# Editing a nanobody against a Mga helix-turn-helix protein

The target is the Mga helix-turn-helix domain-containing protein from Weissella diestrammenae.

Target sequence: MNGEIMEIDNFFLNSRDIEKVQLIEFLLKINESIIEFDTIATEMFLSDYLIKQAVKDINLDALSINLPVLLEVKKRTIIKKPFLSRFINLQLRKLYFEHSENAIFSSHQSLLKKKLRL

Starting nanobody, numbered sequentially along its chain: QVQLQESGGGLVQAGGSLRLSCAASGSISGINEMGWYRQAPGKEREFVATIFGSVLTDYADSVKGRFTISRDNAKNTVYLQMNSLKPEDTAVYYCAVDITYGPELYTITTYWGQGTQVTVSS

Here is the predicted structure of the unmutated complex.
């Protein structure tokens, strides 16, 4: 339950950031390193085009915080790279939260600092 | 067109140490990660360690605390220091270099070394 910080943070994320976070969470639940597009499409209702765009955007976000490219697309599969697990929800959510911060952030920022012991 | 030159494998007694090296040359702009994989007889190739830049590293659980990956960025050379070796570490070790091509940021070509045998005797 305490790992459900996503529900609170999703209130502040725009729709594109929500898709990226949901894709990362889905991929991290799967033990296999190679995931078929059909598996993603069935669970998340994303087209091949949208899957590729989300992967590109995730890789851009990773590079912006000094992580390598995290996801490869090969044919109609996603291949998870080793550092994907380091792109932990809190670091990714911190980046997306900063992009959407403005109107409502202060009370949630206080709760986040308490949870992270910052 | 990436060339990989591996060295440092061999036979060592359990508890011993080896240091593997892999130098990358050729068309090496766009390097993402450099790392090491291994394959024991009858098993699939498995991840050992990877490095991004000079400091960001990750390891398979089975080698954490015993193996250390490092990189000399000026030489585009990656090293694997293997300490406290166990018979279970016996495998062919492969250097791998990921290069990202194109603007989509998800097309990766992985170049593999020829492999170097590491044998740990009991």
């Amino acid at each position: 339950m305490n790992g459900e910080i996503m529900e609170i943070d999703n209130f502040f994320l725009n729709s594109r950031d929500i898709e990226k976070v949901q894709l990362i969470e889905f991929l991290l639940k799967i033990n296999e390193s190679i995931i078929e597009f059909d598996t993603i499409a069935t669970e998340m209702f994303l087209s091949d085009y949208l899957i590729k765009q989300a992967v590109k955007d995730i890789n851009l976000d990773a590079l912006s915080i000094n992580l390598p490219v995290l996801l490869e697309v090969k044919k109609r599969t996603i291949i998870k790279k080793p550092f994907l697990s380091r792109f932990i929800n809190l670091q990714l959510r911190k980046l997306y939260f900063e992009h959407s911060e403005n109107a409502i952030f202060s009370s949630h920022q206080s709760l986040l600092k308490k949870k992270l012991r910052l | 067109q990436v060339q990989l030159q591996e060295s440092g494998g061999g036979l060592v007694q359990a508890g011993g140490s080896l240091r593997l090296s892999c130098a990358a040359s050729g068309s090496i702009s766009g390097i993402n990660e450099m790392g090491w994989y291994r394959q024991a007889p009858g098993k699939e190739r498995e991840f050992v360690a990877t490095i991004f830049g000079s400091v960001l590293t990750d390891y398979a659980d089975s080698v954490k605390g015993r193996f250390t990956i490092s990189r000399d960025n000026a030489k585009n050379t990656v090293y694997l220091q293997m300490n406290s070796l166990k018979p279970e570490d016996t495998a062919v070790y492969y250097c791998a270099v990921d290069i990202t091509y194109g603007p989509e940021l998800y097309t990766i070509t992985t170049y593999w070394g020829q492999g170097t045998q590491v044998t740990v005797s009991s």

All structures and binding outcomes here are computational estimates, and none has been measured.

## E to H at position 104

Q: The binder's E104, in CDR3, only grazes the target's K56. Is binding predicted to be lost with E to H at position 104?

A: Yes, predicted binding falls sharply against the starting design, which remains the reference, meaning the best design so far. The mutant has no reliable docked position. Histidine removes a negative charge near a lysine, so that attraction may matter more than the light contact suggests.

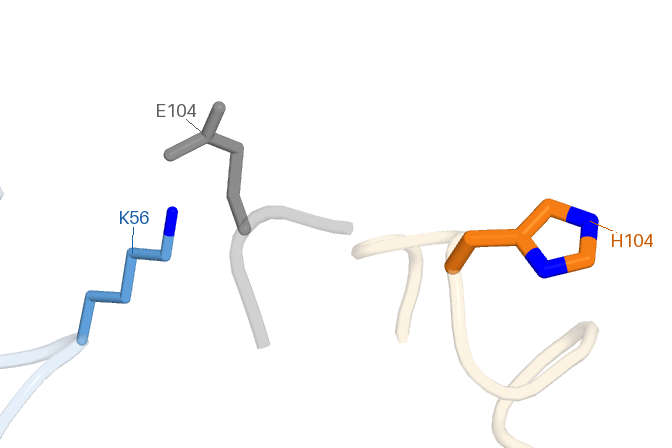
E to H at position 104 near the target's K56, with the mutant laid onto the earlier pose, the old side chain gray, the new one orange and the target blue. Here and below, any dashes link polar atoms that lie close in one sampled model; some don't hold up in repeat predictions, and the text doesn't count them.

## T to I at position 100

Q: The binder's T100, in CDR3, brushes the target's V69. Is the mutant with T to I at position 100 a stronger predicted binder than the reference?

A: Yes, stronger, and it becomes the reference. I100 rests against V69, probably because a larger, fully nonpolar side chain suits that valine. Elsewhere, the binder's I31 reaches the target's L63, while its N32 lets go of the target's P68 and V69.

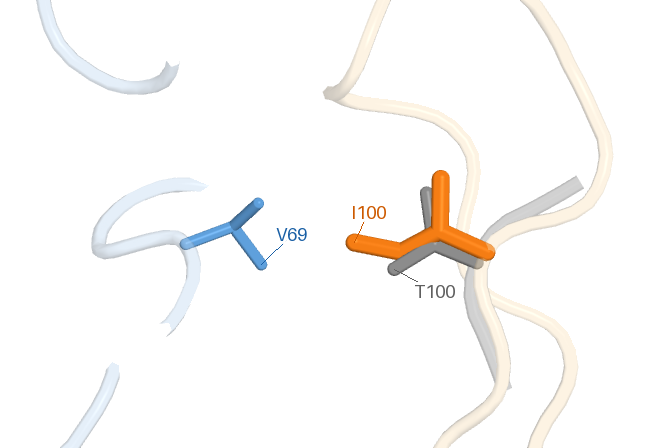
T to I at position 100, beside the target's V69.

## I to H at position 108

Q: The binder's I108, in CDR3, lies against the target's V69, E72 and K81. Is I to H at position 108 expected to enhance or reduce affinity?

A: It is expected to reduce it greatly, so I108 stays. The model cannot place this mutant with confidence. A flat, polar ring is probably a poor replacement where isoleucine fits against a valine and the carbon stems of charged side chains.

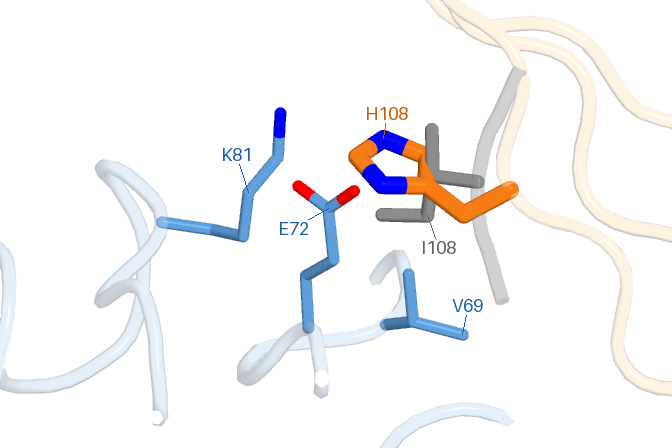
I to H at position 108, laid onto the earlier pose, with the target's V69, E72 and K81.

## L to A at position 105

Q: The binder's L105, in CDR3, nestles against L60 and L63 on a target helix, and its backbone hydrogen-bonds to the target's N59. Could you check whether L to A at position 105 gives the target a stronger predicted partner?

A: No, a far weaker one, and the edit is dropped. No dependable pose emerges. Alanine is likely too short to cover the target's leucines.

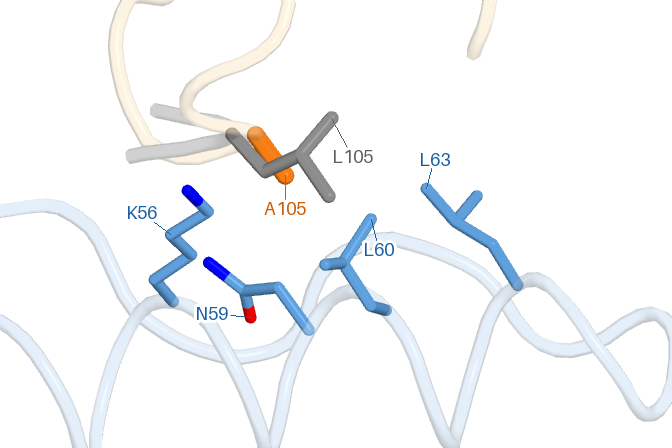
L to A at position 105, with the target's K56, N59, L60 and L63.

## L to E at position 105

Q: The reference still has L105 against the target's N59, L60 and L63. How does predicted binding shift, if at all, with L to E at position 105?

A: It shifts steeply downward, and leucine is kept. E105 loses those contacts and merely skims the target's K56. The binder's N32 regains the target's P68 and V69, but its I31, E33 and L56 each give up contact. Burying a charge against leucines is costly, which may explain why glutamate leaves the patch.

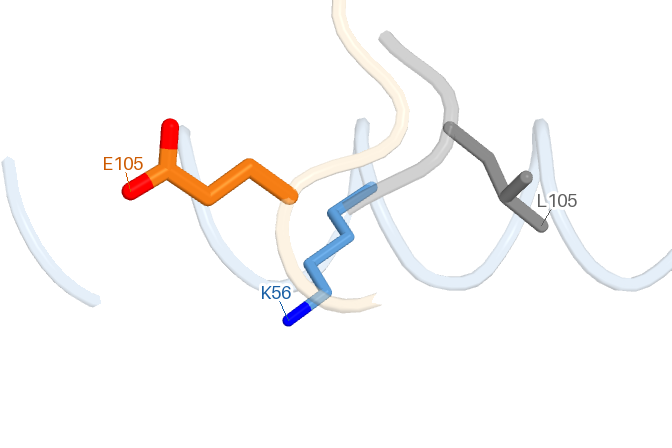
L to E at position 105 near the target's K56, with the old binder laid onto the new pose.

## Y to L at position 106

Q: The binder's Y106, in CDR3, contacts the target's K52, V55, K56 and V73, with a backbone-to-backbone hydrogen bond to V73. Is binding predicted to be lost with Y to L at position 106?

A: Yes, predicted binding declines severely, so Y106 stays. The mutant's placement is uncertain. The broad tyrosine ring spans a target helix and strand, and leucine probably cannot fill that space or hold the backbone in position.

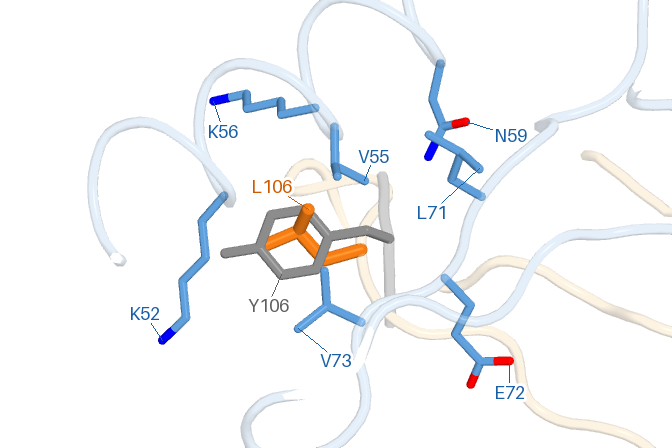
Y to L at position 106, among the target's K52, V55, K56, N59, L71, E72 and V73.

## T to E at position 107

Q: The binder's T107, in CDR3, has no lasting contact with the target. Is the mutant with T to E at position 107 a stronger predicted binder than the reference?

A: Yes, stronger, and the edit joins I100 in the new reference. E107 makes no lasting contact either. The binder's N32 returns to the target's P68 and V69, including a hydrogen bond to the V69 backbone, while its I31 leaves the target's L63 and its I108 leaves K81. The contacts do not clearly explain the gain, though an effect on loop shape or a distant attraction to target lysines is possible.

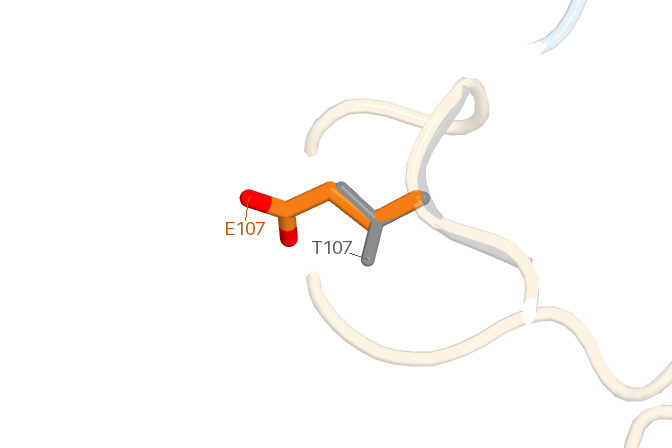
T to E at position 107, with no target residue close enough to draw.

## P to A at position 103

Q: The binder's P103, in CDR3, makes glancing contact with the target's K56. Is P to A at position 103 expected to enhance or reduce affinity?

A: It is expected to do neither, and the reference stands. A103 is just as marginal to K56, and some contacts reshuffle elsewhere. The loop apparently does not depend on proline's rigidity here.

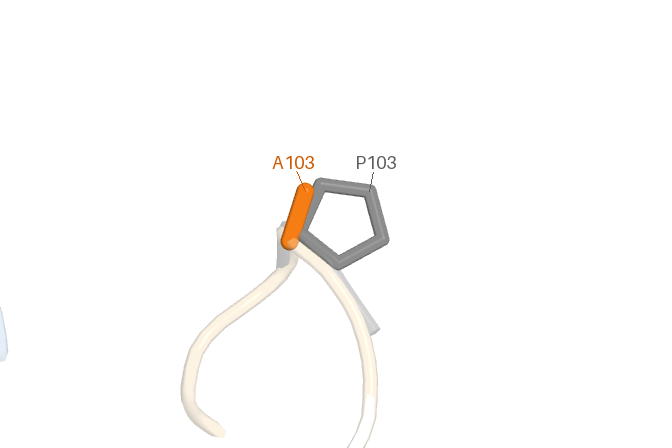
P to A at position 103, with no target residue near enough to show.

## F to L at position 52

Q: The binder's F52, in CDR2, sits against the target loop of N66, L67 and P68. Could you check whether F to L at position 52 gives the target a stronger predicted partner?

A: No, a much weaker one, so F52 is retained. The model finds no convincing way to dock the mutant. Leucine is also hydrophobic, which suggests that the size and flat face of the ring matter. Aromatic rings often stack well on proline.

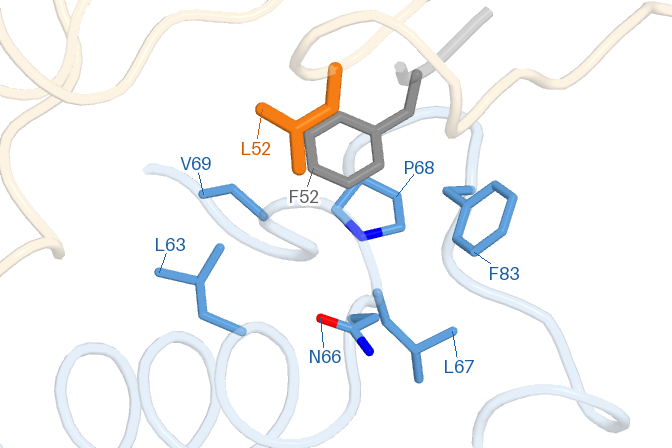
F to L at position 52, with the target's L63, N66, L67, P68, V69 and F83.

## D to A at position 58

Q: The binder's D58, in CDR2, leans on the target's F83. How does predicted binding shift, if at all, with D to A at position 58?

A: It shifts upward, and A58 is carried forward with I100 and E107. Alanine keeps the F83 contact, plausibly without the cost of stripping water from a charged group beside a nonpolar ring. The binder's F52 now reaches F83 too, and its I108 regains the target's K81, although contacts with the target's N66, P68 and R86 are trimmed.

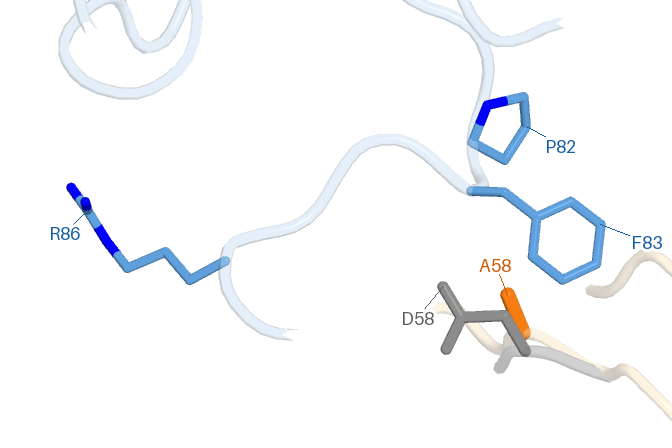
D to A at position 58, beside the target's P82, F83 and R86.

## I to T at position 28

Q: The binder's I28, in CDR1, has no persistent contact with the target. Is binding predicted to be lost with I to T at position 28?

A: No, it is predicted to be preserved, and the reference is unchanged. T28 also stays clear of the target and the interface is undisturbed, as fits a position outside the binding surface.

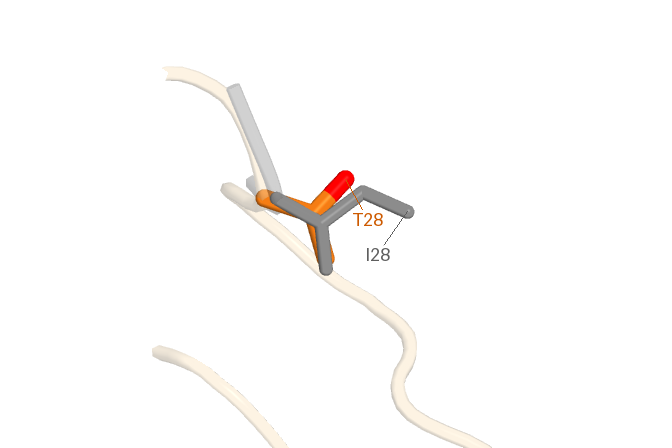
I to T at position 28, with no target residue within drawing range.

## L to G at position 56

Q: The binder's L56, in CDR2, touches the target's P68 and F83. Is the mutant with L to G at position 56 a stronger predicted binder than the reference?

A: No, about equivalent, and it is not adopted. G56 makes no stable contact. The binder's F47 replaces F52 on the target's F83, and its E33 forms a salt bridge with the target's K81 as I108 leaves it. Either these shifts compensate or the leucine contributes little.

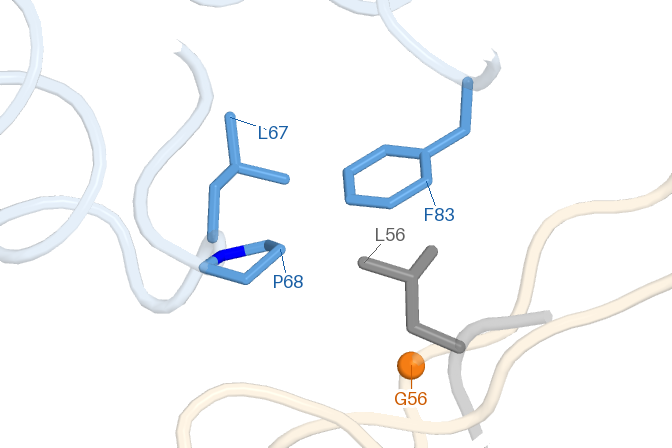
L to G at position 56, with the target's L67, P68 and F83.

## L to W at position 56

Q: The binder again starts with L56 against the target's P68 and F83. Is L to W at position 56 expected to enhance or reduce affinity?

A: It is expected to reduce it, so L56 stays. Yet W56 spreads over the target's L67, P68, F83, F87 and I88 and hydrogen-bonds to the backbone of N66. Other contacts also appear, but the binder's N32 loses its hold on the target's V69, and its E33 leaves F83. The bulky ring may nudge the binder out of its preferred fit. More contact need not mean better predicted binding.

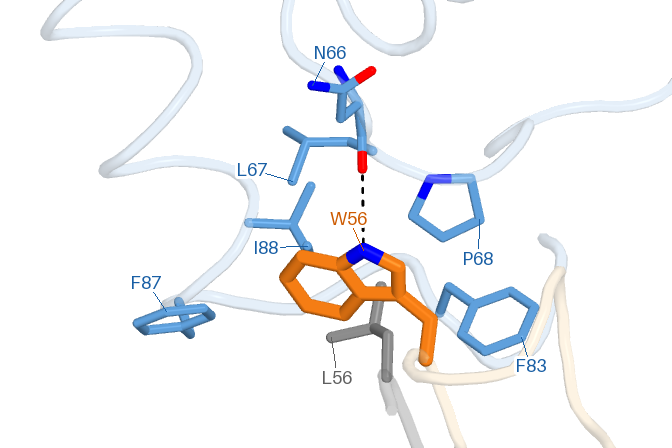
L to W at position 56, among the target's N66, L67, P68, F83, F87 and I88.

## L to I at position 105

Q: The binder's L105 still hydrogen-bonds through its backbone to the target's N59 and covers L60 and L63. Could you check whether L to I at position 105 gives the target a stronger predicted partner?

A: No, an equivalent one, and the reference holds. I105 keeps the hydrogen bond and the L60 contact but not L63. Unlike alanine and glutamate, it matches leucine in both size and nonpolar character, which appears to be enough.

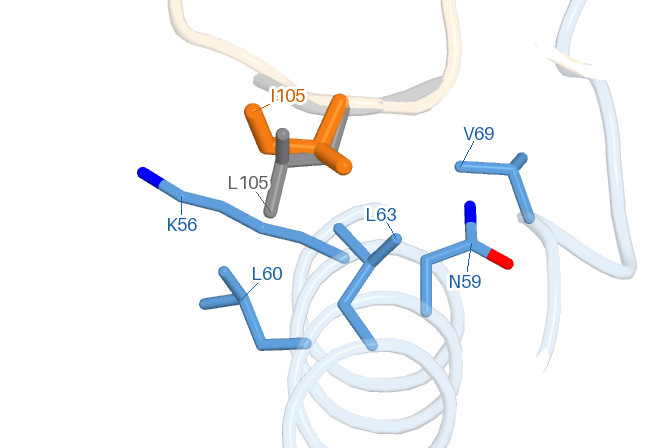
L to I at position 105, with the target's K56, N59, L60, L63 and V69.

## L to V at position 56

Q: In the reference, the binder's L56 meets the target's P68 and F83. How does predicted binding shift, if at all, with L to V at position 56?

A: It hardly shifts, and the edit is set aside. V56 touches only F83, while the binder's F52 picks up the target's N66. Together with glycine and tryptophan, this suggests that the position tolerates shrinking better than added bulk.

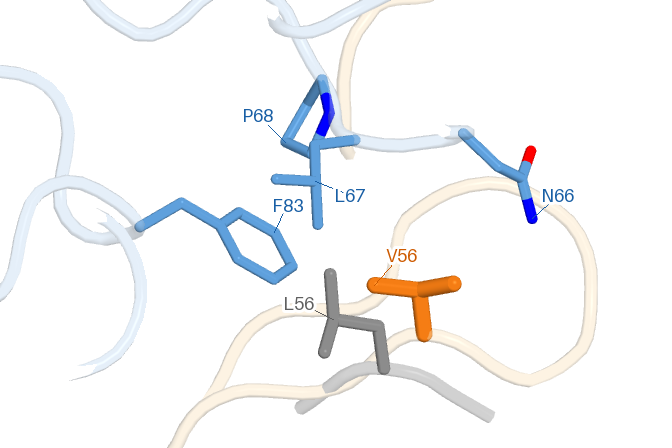
L to V at position 56, with the target's N66, L67, P68 and F83.

## L to T at position 105

Q: The binder's L105 remains in contact with the target's N59, L60 and L63. Is binding predicted to be lost with L to T at position 105?

A: Yes, predicted binding drops heavily, and L105 is kept. T105 gives up those contacts and only brushes the target's K56. The binder's E104 loses its salt bridge to K56, and its Y106 slips off the target's K52 and E72, though I108 gains V69. Threonine branches like isoleucine but is smaller and polar, so it probably cannot anchor this stretch of CDR3.

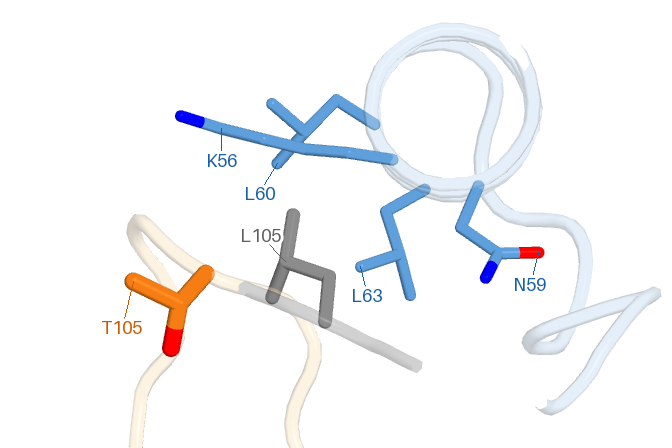
L to T at position 105, with the target's K56, N59, L60 and L63.

## The resulting design

The best design combines T to I at position 100, T to E at position 107 and D to A at position 58. It is predicted to bind far better than the start, with moderate confidence in the modelled interface.

Final sequence: QVQLQESGGGLVQAGGSLRLSCAASGSISGINEMGWYRQAPGKEREFVATIFGSVLTAYADSVKGRFTISRDNAKNTVYLQMNSLKPEDTAVYYCAVDIIYGPELYEITTYWGQGTQVTVSS

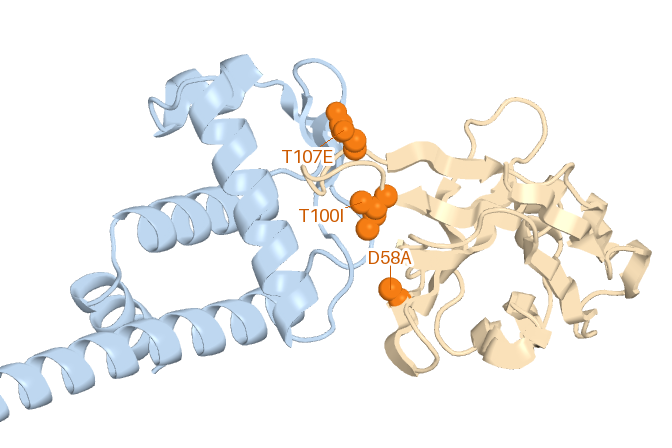
The whole final complex, with the target pale blue, the binder pale orange and the side chains that differ from the start as orange spheres.

## What this target wants from a binder

The predictions favor a largely hydrophobic grip from CDR3. Position 105 does best with leucine or isoleucine against the target's L60, and position 106 with tyrosine across the target's K52, V55, K56, E72 and V73. Both also make backbone hydrogen bonds. Isoleucine suits position 100, by the target's V69, and position 108, by its E72 and K81. Glutamate is favored at 104, where it pairs with the target's K56, and at 107, for reasons that remain unclear.

In CDR2, the predictions favor phenylalanine at 52 against the target's L67, P68 and F83, and a small, uncharged residue at 58 beside F83. The binder's N32, E33, F47, T50 and D98 also contact the target, but are not edited here.

Binder positions 28, 56 and 103 tolerate the smaller residues tried. The predictions count against small, polar or charged side chains at 105, leucine in place of the rings at 52 and 106, histidine at 104 or 108, and tryptophan at 56.